User: The target is a phosphoesterase from Bacillota: MRLGVISDTHGVLRDEVIKNLEGCDYIIHAGDVGGEEIIKRLDKIARTFVVRGNNDGDSWGIKLPYYKEIEMDETLIYVVHKKDDIPSELREVDLVIYGHSHKYSEERIDNIIYLNPGSCGRKRFSLPLTMAIVDINIDRIDIRKIDIEG

The starting binder is a nanobody: QVQLQESGGGLVQPGGSLRLSCAASGFTSNNYDDYWVRQAPEKGLEWVSTIRSNGGSTYYKDSVKGRFTVSRDNAKNTLYLQMNSLKPEDAAQYYCARIVELNSGNYYKTYRGQGTQVTVSS

Computed backbone of the complex, before any changes:
């Protein structure tokens, strides 16, 4: 199972991001999408799971859930936009995906992986553009950071 | 009790055709995606095709586009994979799977069948 993991597109879907998402089984978008057309374009590549970011407040964005739990091959994934909204008790969760800060982060705490794919949309100041590819196997989660040149 | 059961695998020559079936039972949600994955010997699972529950949207891995067709008969609760122009590279154990949306869109769970073998040899 291969996941394309992105966040904080803010209305920009770059060609390099699309190329790296091709061949993924599913796409996870951790919020701050910037418009329904972004999700429609991602759905043409693969089934996309989306959570609401703090800037997704229009009539389309308010329909998005604040979090999602996705169970794949006994792997449980929790998706939420803000790190502070991660529940203090994460029973049986293997992978947490979040966004918001625009900064790539990968931490392993108490057998849980915490992943922020960074931002792949608009370049803000000197922050790099990034995304992640996550390969889920029965007993293993492999994560690869992808730098986007823009 | 939910179940997915594959059938229709077998031995075919290169260029041949097979139709795989997957009978689904015990599911109560109308919000799900069905998909086919395959596993060749000593390889990982590989996604092949997806169909949404509404029957409208289908997705294919590039290597099977134009040769494979996924479909669903909702009255029979059965998923199909029509495989044409089969190649030796298509030989694998084929599994059907379902992703079900639960708890008003906050929880998704996958289910996978036991698989059916497809062998392509001359």
């Amino acid at each position: 199972m291969r996941l394309g993991v992105i966040s904080d597109t803010h209305g920009v879907l770059r060609d390099e991001v699309i190329k790296n998402l091709e061949g993924c089984d599913y796409i996870i978008h951790a919020g701050d999408v910037g418009g329904e057309e972004i999700i429609k374009r991602l759905d043409k590549i693969a089934r996309t799971f989306v959570v609401r970011g703090n800037n997704d407040g229009d009539s389309w964005g308010i329909k998005l859930p604040y979090y999602k739990e996705i169970e794949m091959d006994e792997t449980l994934i929790y998706v939420v936009h803000k790190k502070d909204d991660i529940p203090s008790e994460l029973r049986e969760v293997d992978l947490v995906i979040y966004g918001h800060s625009h900064k790539y982060s990968e931490e392993r705490i108490d057998n849980i992986i915490y992943l922020n794919p960074g931002s792949c949309g608009r370049k803000r100041f000197s922050l790099p553009l990034t995304m992640a590819i996550v390969d889920i196997n029965i007993d293993r989660i492999d994560i690869r950071k992808i730098d986007i040149e823009g | 009790q939910v179940q997915l059961q594959e059938s229709g695998g077998g031995l075919v020559q290169p260029g041949g055709s097979l139709r795989l079936s997957c009978a689904a039972s015990g599911f109560t949600s109308n919000n799900y995606d069905d998909y086919w994955v395959r596993q060749a010997p000593e390889k990982g699972l590989e996604w092949v095709s997806t169909i949404r529950s509404n029957g409208g949207s289908t997705y294919y891995k590039d290597s099977v586009k134009g040769r494979f067709t996924v479909s669903r008969d909702n009255a029979k609760n059965t998923l199909y994979l029509q495989m044409n122009s089969l190649k030796p590279e298509d030989a694998a154990q084929y599994y059907c799977a379902r992703i079900v949306e639960l708890n008003s869109g906050n929880y998704y769970k996958t289910y996978r069948g036991q698989g059916t073998q497809v062998t392509v040899s001359s």

Where does it sit?

Advisor: Its CDR3 runs along the target strand spanning Lys68 to Met72, with target Tyr26, Arg47 and Phe49 also in the site. Numbering is sequential along each chain, not by an antibody scheme. All structures and binding changes here come from a model's predictions, not from measurements.

User: What does the first round, p.Tyr59Gln + p.Tyr108Lys, do to the nanobody?

Advisor: Tyr59 in CDR2 has no stable contact, while Tyr108 in CDR3 lies against target Phe49 and Lys68 and forms backbone hydrogen bonds with Glu69 and Glu71. The pair brings a large predicted loss. No reliable pose emerges, and this round cannot separate the two mutations.

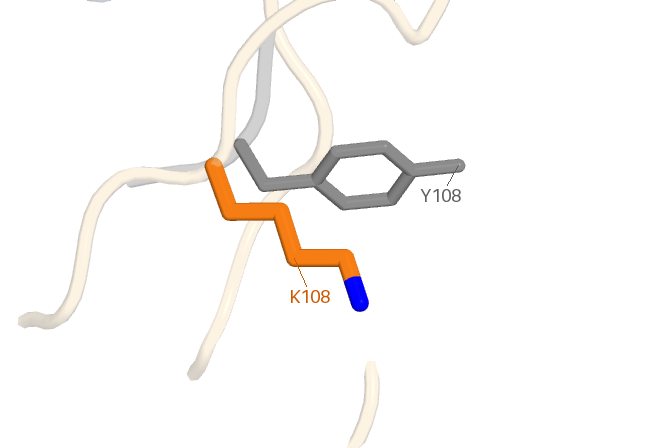
The p.Tyr108Lys site with the old binder overlaid on the new pose, old side chain gray and new orange; target residues, otherwise blue, are too distant to appear. Here and below, any dashes link polar atoms that lie close in one sampled model; the description keeps to bonds found in a majority of the models.

User: What about p.Asn106Leu + p.Tyr107Arg in CDR3?

Advisor: Asn106 touches target Tyr67 and hydrogen-bonds to its backbone; Tyr107 touches target Glu69 and hydrogen-bonds to Glu71. A predicted gain makes this the incumbent, the best design so far. Leu106 rests on target Pro65 and Tyr67, and Arg107 forms a salt bridge with Glu71. Positive charge plausibly suits this acidic strand, though either mutation could be responsible.

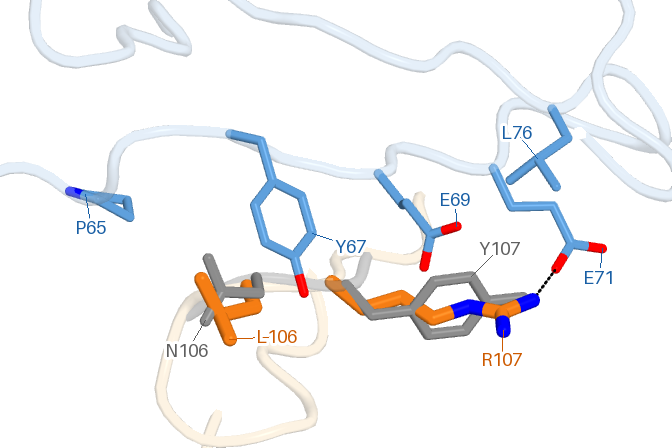
The mutations p.Asn106Leu + p.Tyr107Arg, with target Pro65, Tyr67, Glu69 and Glu71.

User: And p.Tyr108Arg on that incumbent?

Advisor: It removes the ring lying against target Phe49 and Lys68. The predicted loss is large, and the binder cannot be placed with confidence. A flexible, charged side chain probably cannot replace that aromatic packing.

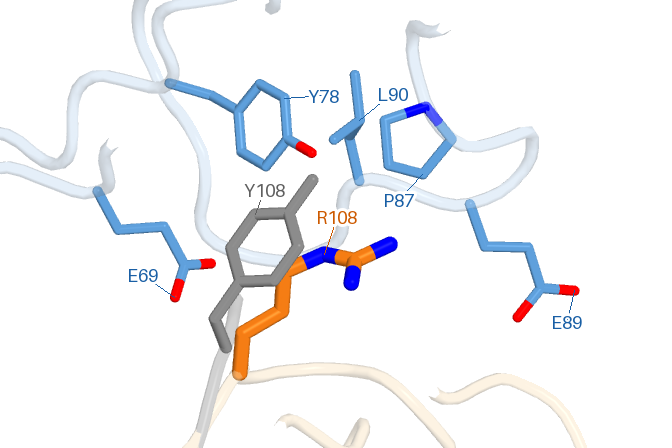
The p.Tyr108Arg site, old binder overlaid on the new pose, with target Glu69, Tyr78 and Glu89.

User: How does p.Gly105Gln fare?

Advisor: Gly105 in CDR3 only grazes target Pro65 and Lys68. Predicted binding is about level, so the incumbent stays. Gln105 settles against Pro65, which apparently adds little.

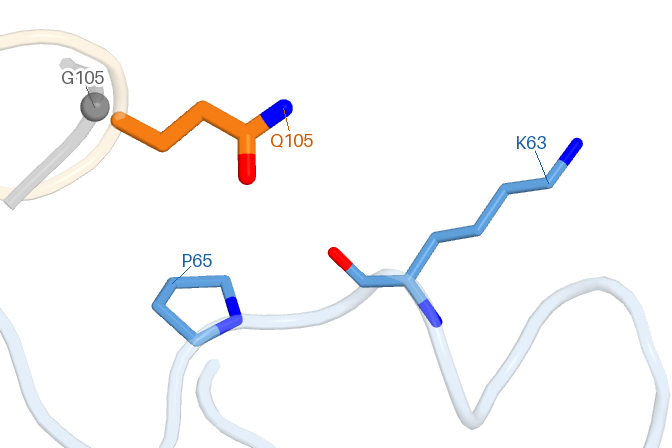
The p.Gly105Gln site, with target Lys63 and Pro65.

User: What happens with p.Tyr35Val?

Advisor: Tyr35 in CDR1 touches and hydrogen-bonds to target Tyr26. This gives a predicted loss. Valine scarcely reaches Tyr26, likely because it is too short. Binder contacts appear at target Arg47 and Asp43, while framework Leu45 and Arg112 let go of target Asp25.

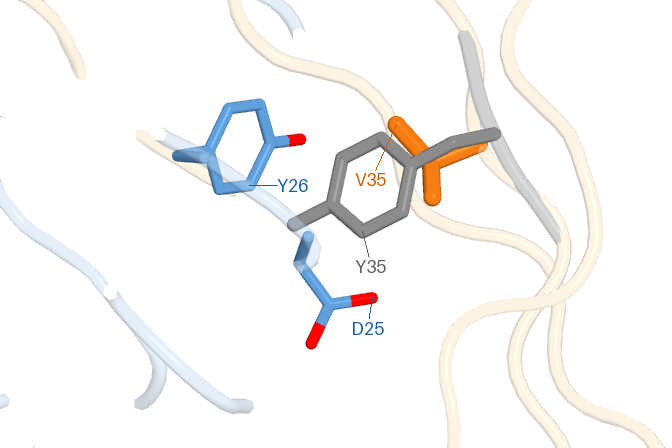
The p.Tyr35Val site, old binder overlaid on the new pose, with target Asp25 and Tyr26.

User: And p.Tyr108Lys alone?

Advisor: Again the tyrosine against target Phe49 and Lys68 is replaced. A large predicted loss follows, with no trustworthy pose. Lysine is damaging even without a change at binder position 59, which supports a need for the ring.

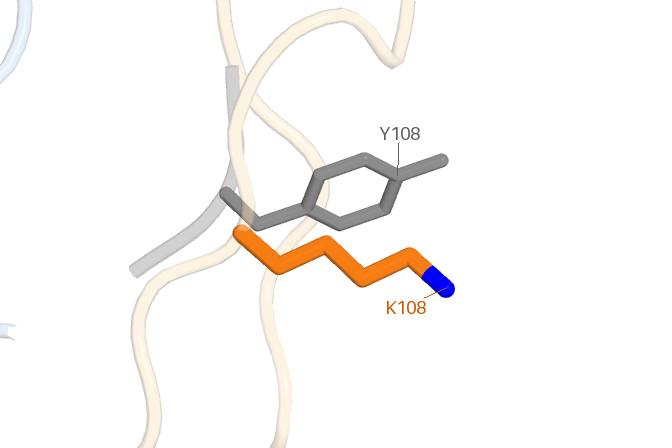
The p.Tyr108Lys site, old binder overlaid on the new pose, with no target residue near enough to draw.

User: What does p.Arg107Phe do?

Advisor: Arg107 touches target Glu69 and pairs with the charge of Glu71. The result is a predicted loss. Phenylalanine touches both glutamates but makes no salt bridge, suggesting that charge matters here beyond packing.

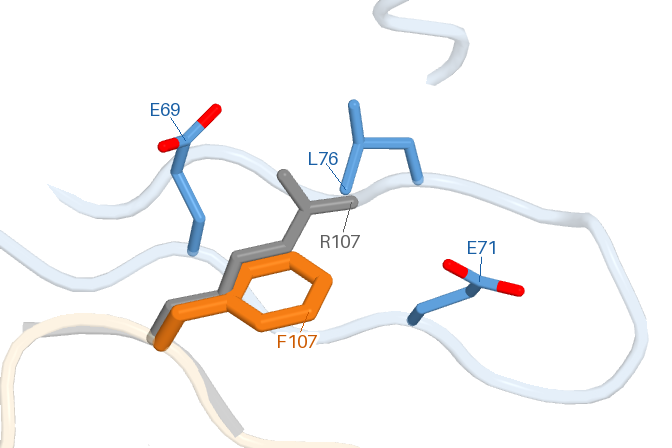
The p.Arg107Phe site, with target Glu69, Glu71 and Leu76.

User: How about p.Ile99Leu + p.Thr110Tyr?

Advisor: Both are in CDR3. Ile99 nestles against target Tyr26, Arg47 and Phe49; Thr110 touches Tyr26 and shares a backbone hydrogen bond with Glu71. Together they cause a large predicted loss and leave the pose uncertain. Altered branching, added bulk or both might spoil the fit.

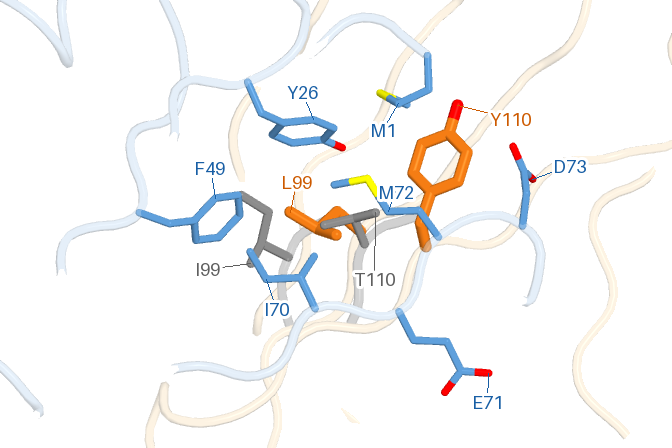
The mutations p.Ile99Leu + p.Thr110Tyr, with target Tyr26, Phe49 and Glu71.

User: And p.Thr110Asn?

Advisor: This replaces the threonine beside target Tyr26. There is essentially no predicted change, and it is not carried forward. The pose shifts: Asn110 keeps the backbone bond, touches target Met72 and hydrogen-bonds to Asp73, while binder Leu45 leaves target Gly23 and Asp25. New and lost contacts may cancel.

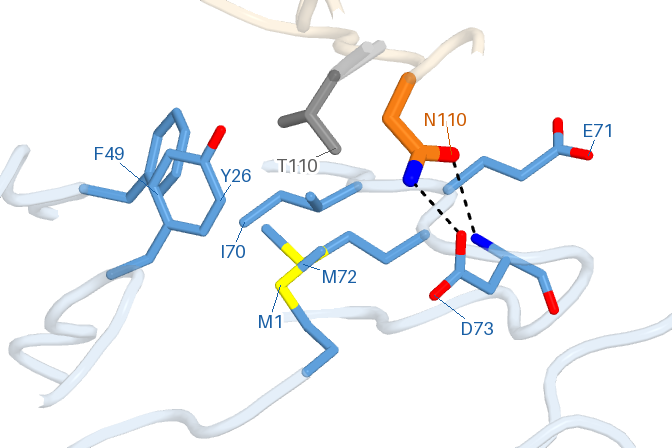
The p.Thr110Asn site, with target Tyr26, Met72 and Asp73.

User: What about p.Thr110Met?

Advisor: The starting contacts are again target Tyr26 and the Glu71 backbone. Here the model predicts a large loss. Met110 keeps both and adds target Met1 and Met72, but binder Leu45 loses its hold and binder Ile99 leaves target Arg47. Despite new salt bridges elsewhere, accommodating the longer chain may unsettle the interface.

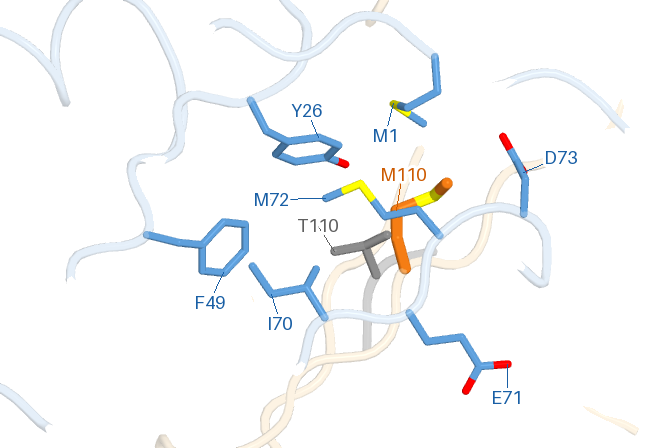
The p.Thr110Met site, with target Met1, Tyr26 and Met72.

User: What comes of p.Tyr108Arg + p.Lys109Asn?

Advisor: Tyr108 rests on target Phe49 and Lys68, and its neighbour Lys109 forms a salt bridge with target Glu71. The round ends in a large predicted loss, without a dependable pose. Arg108 does that alone, so the effect of Asn109 is unknown.

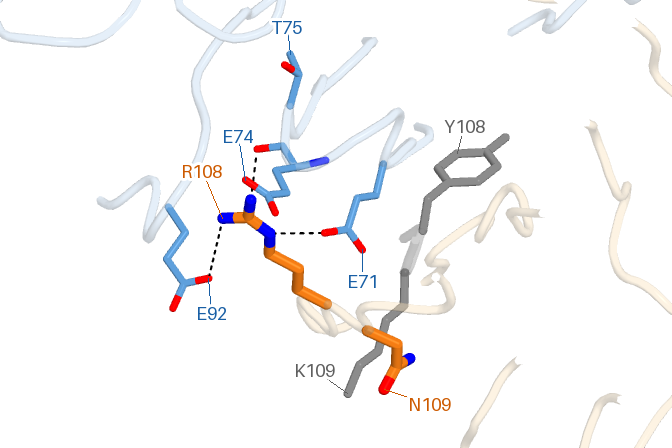
The mutations p.Tyr108Arg + p.Lys109Asn, old binder overlaid on the new pose, with target Glu71, Glu74 and Thr75.

User: And p.Thr110Tyr by itself?

Advisor: A ring replaces the small threonine next to target Tyr26. That is enough for a large predicted loss, with no convincing placement. Crowding is a likely cause, and the earlier pairing therefore says little about binder Leu99.

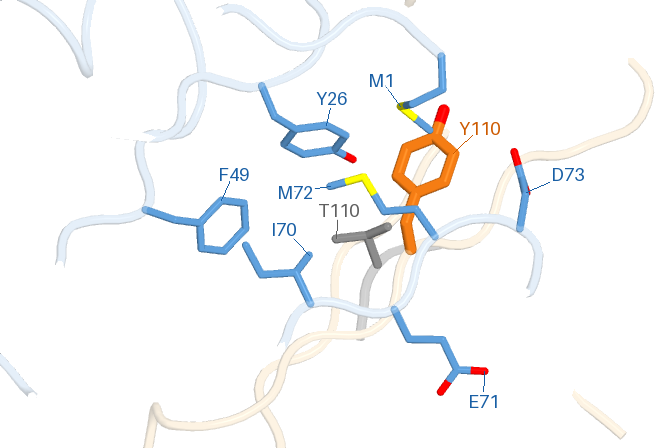
The p.Thr110Tyr site, with target Tyr26, Phe49 and Met72.

User: What does p.Leu106Asn do?

Advisor: Leu106, lying on target Pro65 and Tyr67, reverts to the starting residue. It yields a predicted gain and becomes the incumbent. Asn106 recovers its hydrogen bond to the Tyr67 backbone, which seems worth more than leucine's nonpolar contact. Binder Arg107 is now the only difference from the start, so it earns the credit for the earlier gain.

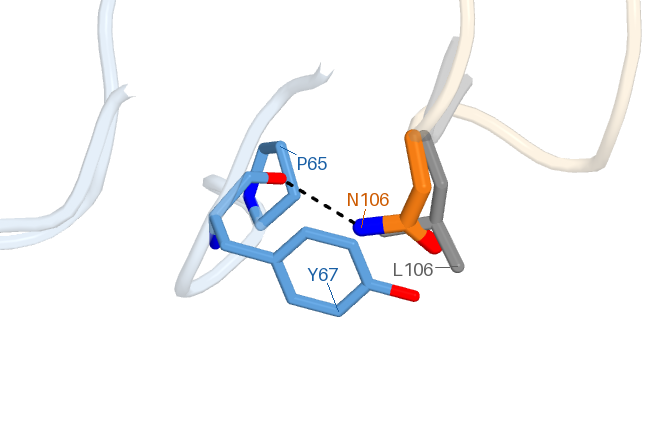
The p.Leu106Asn site, with target Pro65 and Tyr67.

User: How does p.Thr110Glu fare?

Advisor: In this incumbent, Thr110 touches target Phe49 as well as Tyr26. Predicted binding suffers a large loss. Glu110 keeps the backbone bond but trades both rings for target Met72, and binder Leu45, Trp47 and Ile99 lose contacts. Its length may fit poorly, as may its charge near an acidic strand.

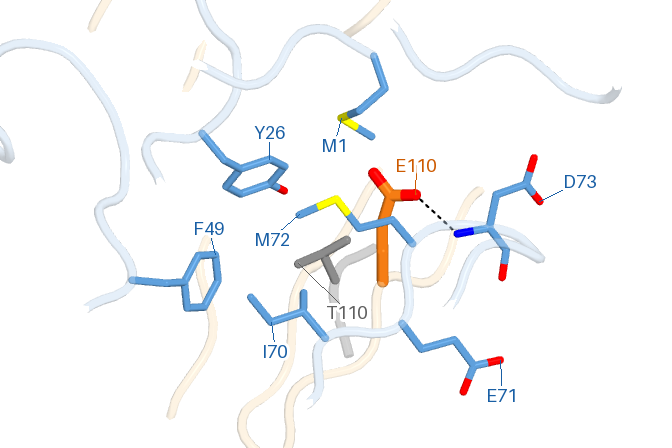
The p.Thr110Glu site, with target Tyr26, Phe49, Glu71 and Met72.

User: And p.Ile99Glu + p.Gly105Gln?

Advisor: Ile99 sits against target Tyr26, Arg47 and Phe49, while Gly105 brushes Pro65, Tyr67 and Lys68. The outcome is a large predicted loss, with the pose unresolved. Since Gln105 is neutral on the earlier incumbent, a charge against the aromatic patch is the likelier cause, though Glu99 is not tested alone.

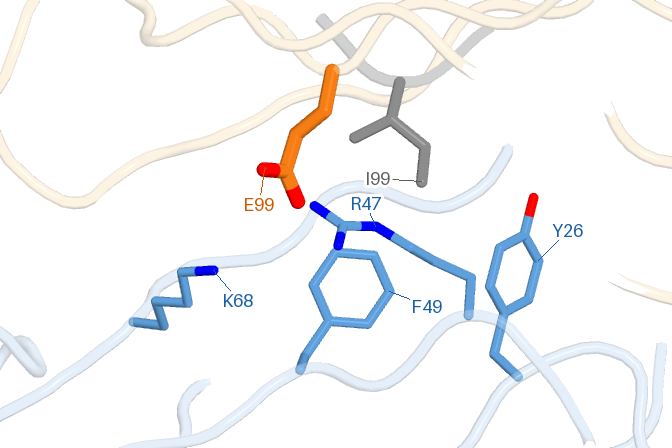
The p.Ile99Glu site, with target Tyr26, Arg47 and Phe49.

User: What about p.Thr110Pro?

Advisor: Thr110 touches target Tyr26 and Phe49 and bonds to the Glu71 backbone. The mutation gives a predicted gain and joins the incumbent. Proline, lacking an amide hydrogen, gives up that bond and fits against target Tyr26 and Met72, while binder Arg107 adds packing with target Glu71. Its compact, rigid ring may hold CDR3 in a suitable shape. Reaching Met72 cannot be the whole reason, since asparagine, methionine and glutamate do so too.

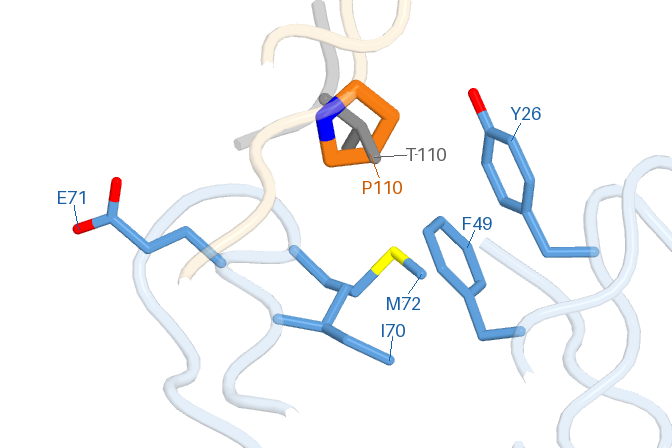
The p.Thr110Pro site, with target Tyr26, Glu71 and Met72.

User: What happens with p.Tyr35Ala + p.Arg107Leu?

Advisor: Tyr35 now leans on target Arg47; Arg107 touches target Leu76 and forms salt bridges with Glu69 and Glu71. A large predicted loss results. Ala35 has no lasting contact, and Leu107 touches only Glu69. Both probably contribute, given the earlier single mutations at these positions, but their shares are unknown.

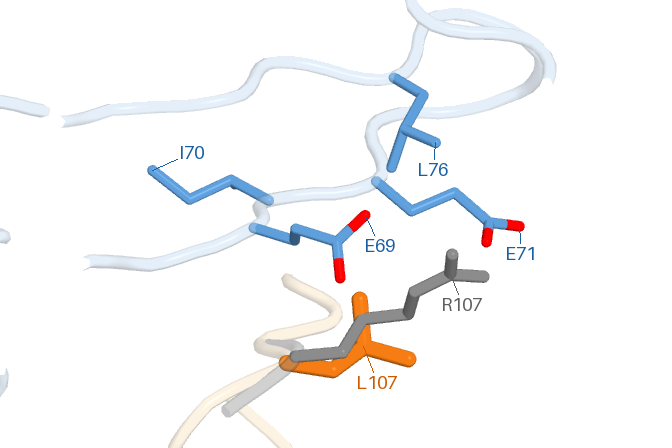
The p.Arg107Leu site, with target Glu69, Glu71 and Leu76.

User: Which design is best overall?

Advisor: The one carrying p.Tyr107Arg + p.Thr110Pro, with a confidently modelled interface and a large predicted gain over the start: QVQLQESGGGLVQPGGSLRLSCAASGFTSNNYDDYWVRQAPEKGLEWVSTIRSNGGSTYYKDSVKGRFTVSRDNAKNTLYLQMNSLKPEDAAQYYCARIVELNSGNRYKPYRGQGTQVTVSS

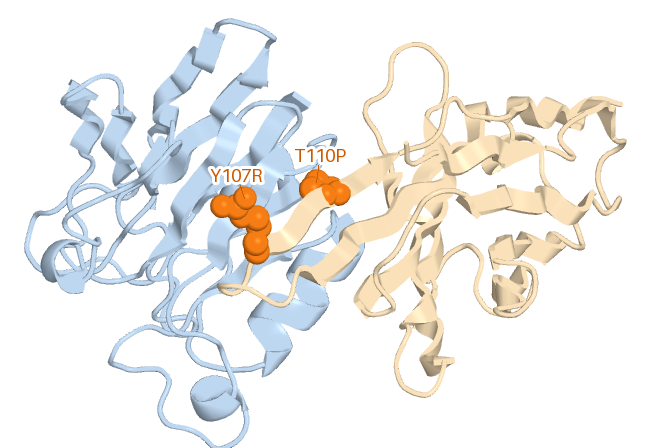
The whole complex, target pale blue and binder pale orange, with the side chains changed by p.Tyr107Arg + p.Thr110Pro as orange spheres.

User: So what does this target want from a binder?

Advisor: The predictions favor a CDR3 that pairs its backbone with target Glu69 and Glu71 and meets their charges with Arg107. Binder Lys109 also bridges to Glu71, though its contribution is not isolated. On the binder they favor aromatic Tyr108 against target Phe49, polar Asn106 beside target Tyr67, compact Pro110 against target Tyr26 and Met72, a large side chain like Tyr35 and, less certainly, hydrophobic Ile99 on the aromatic patch.

They argue against lysine or arginine at binder position 108, long or bulky residues at 110, nonpolar replacements at 106 or 107, a small residue at 35 and, probably, an acid at 99. Extra contacts alone are no guide, particularly when existing ones are lost in exchange.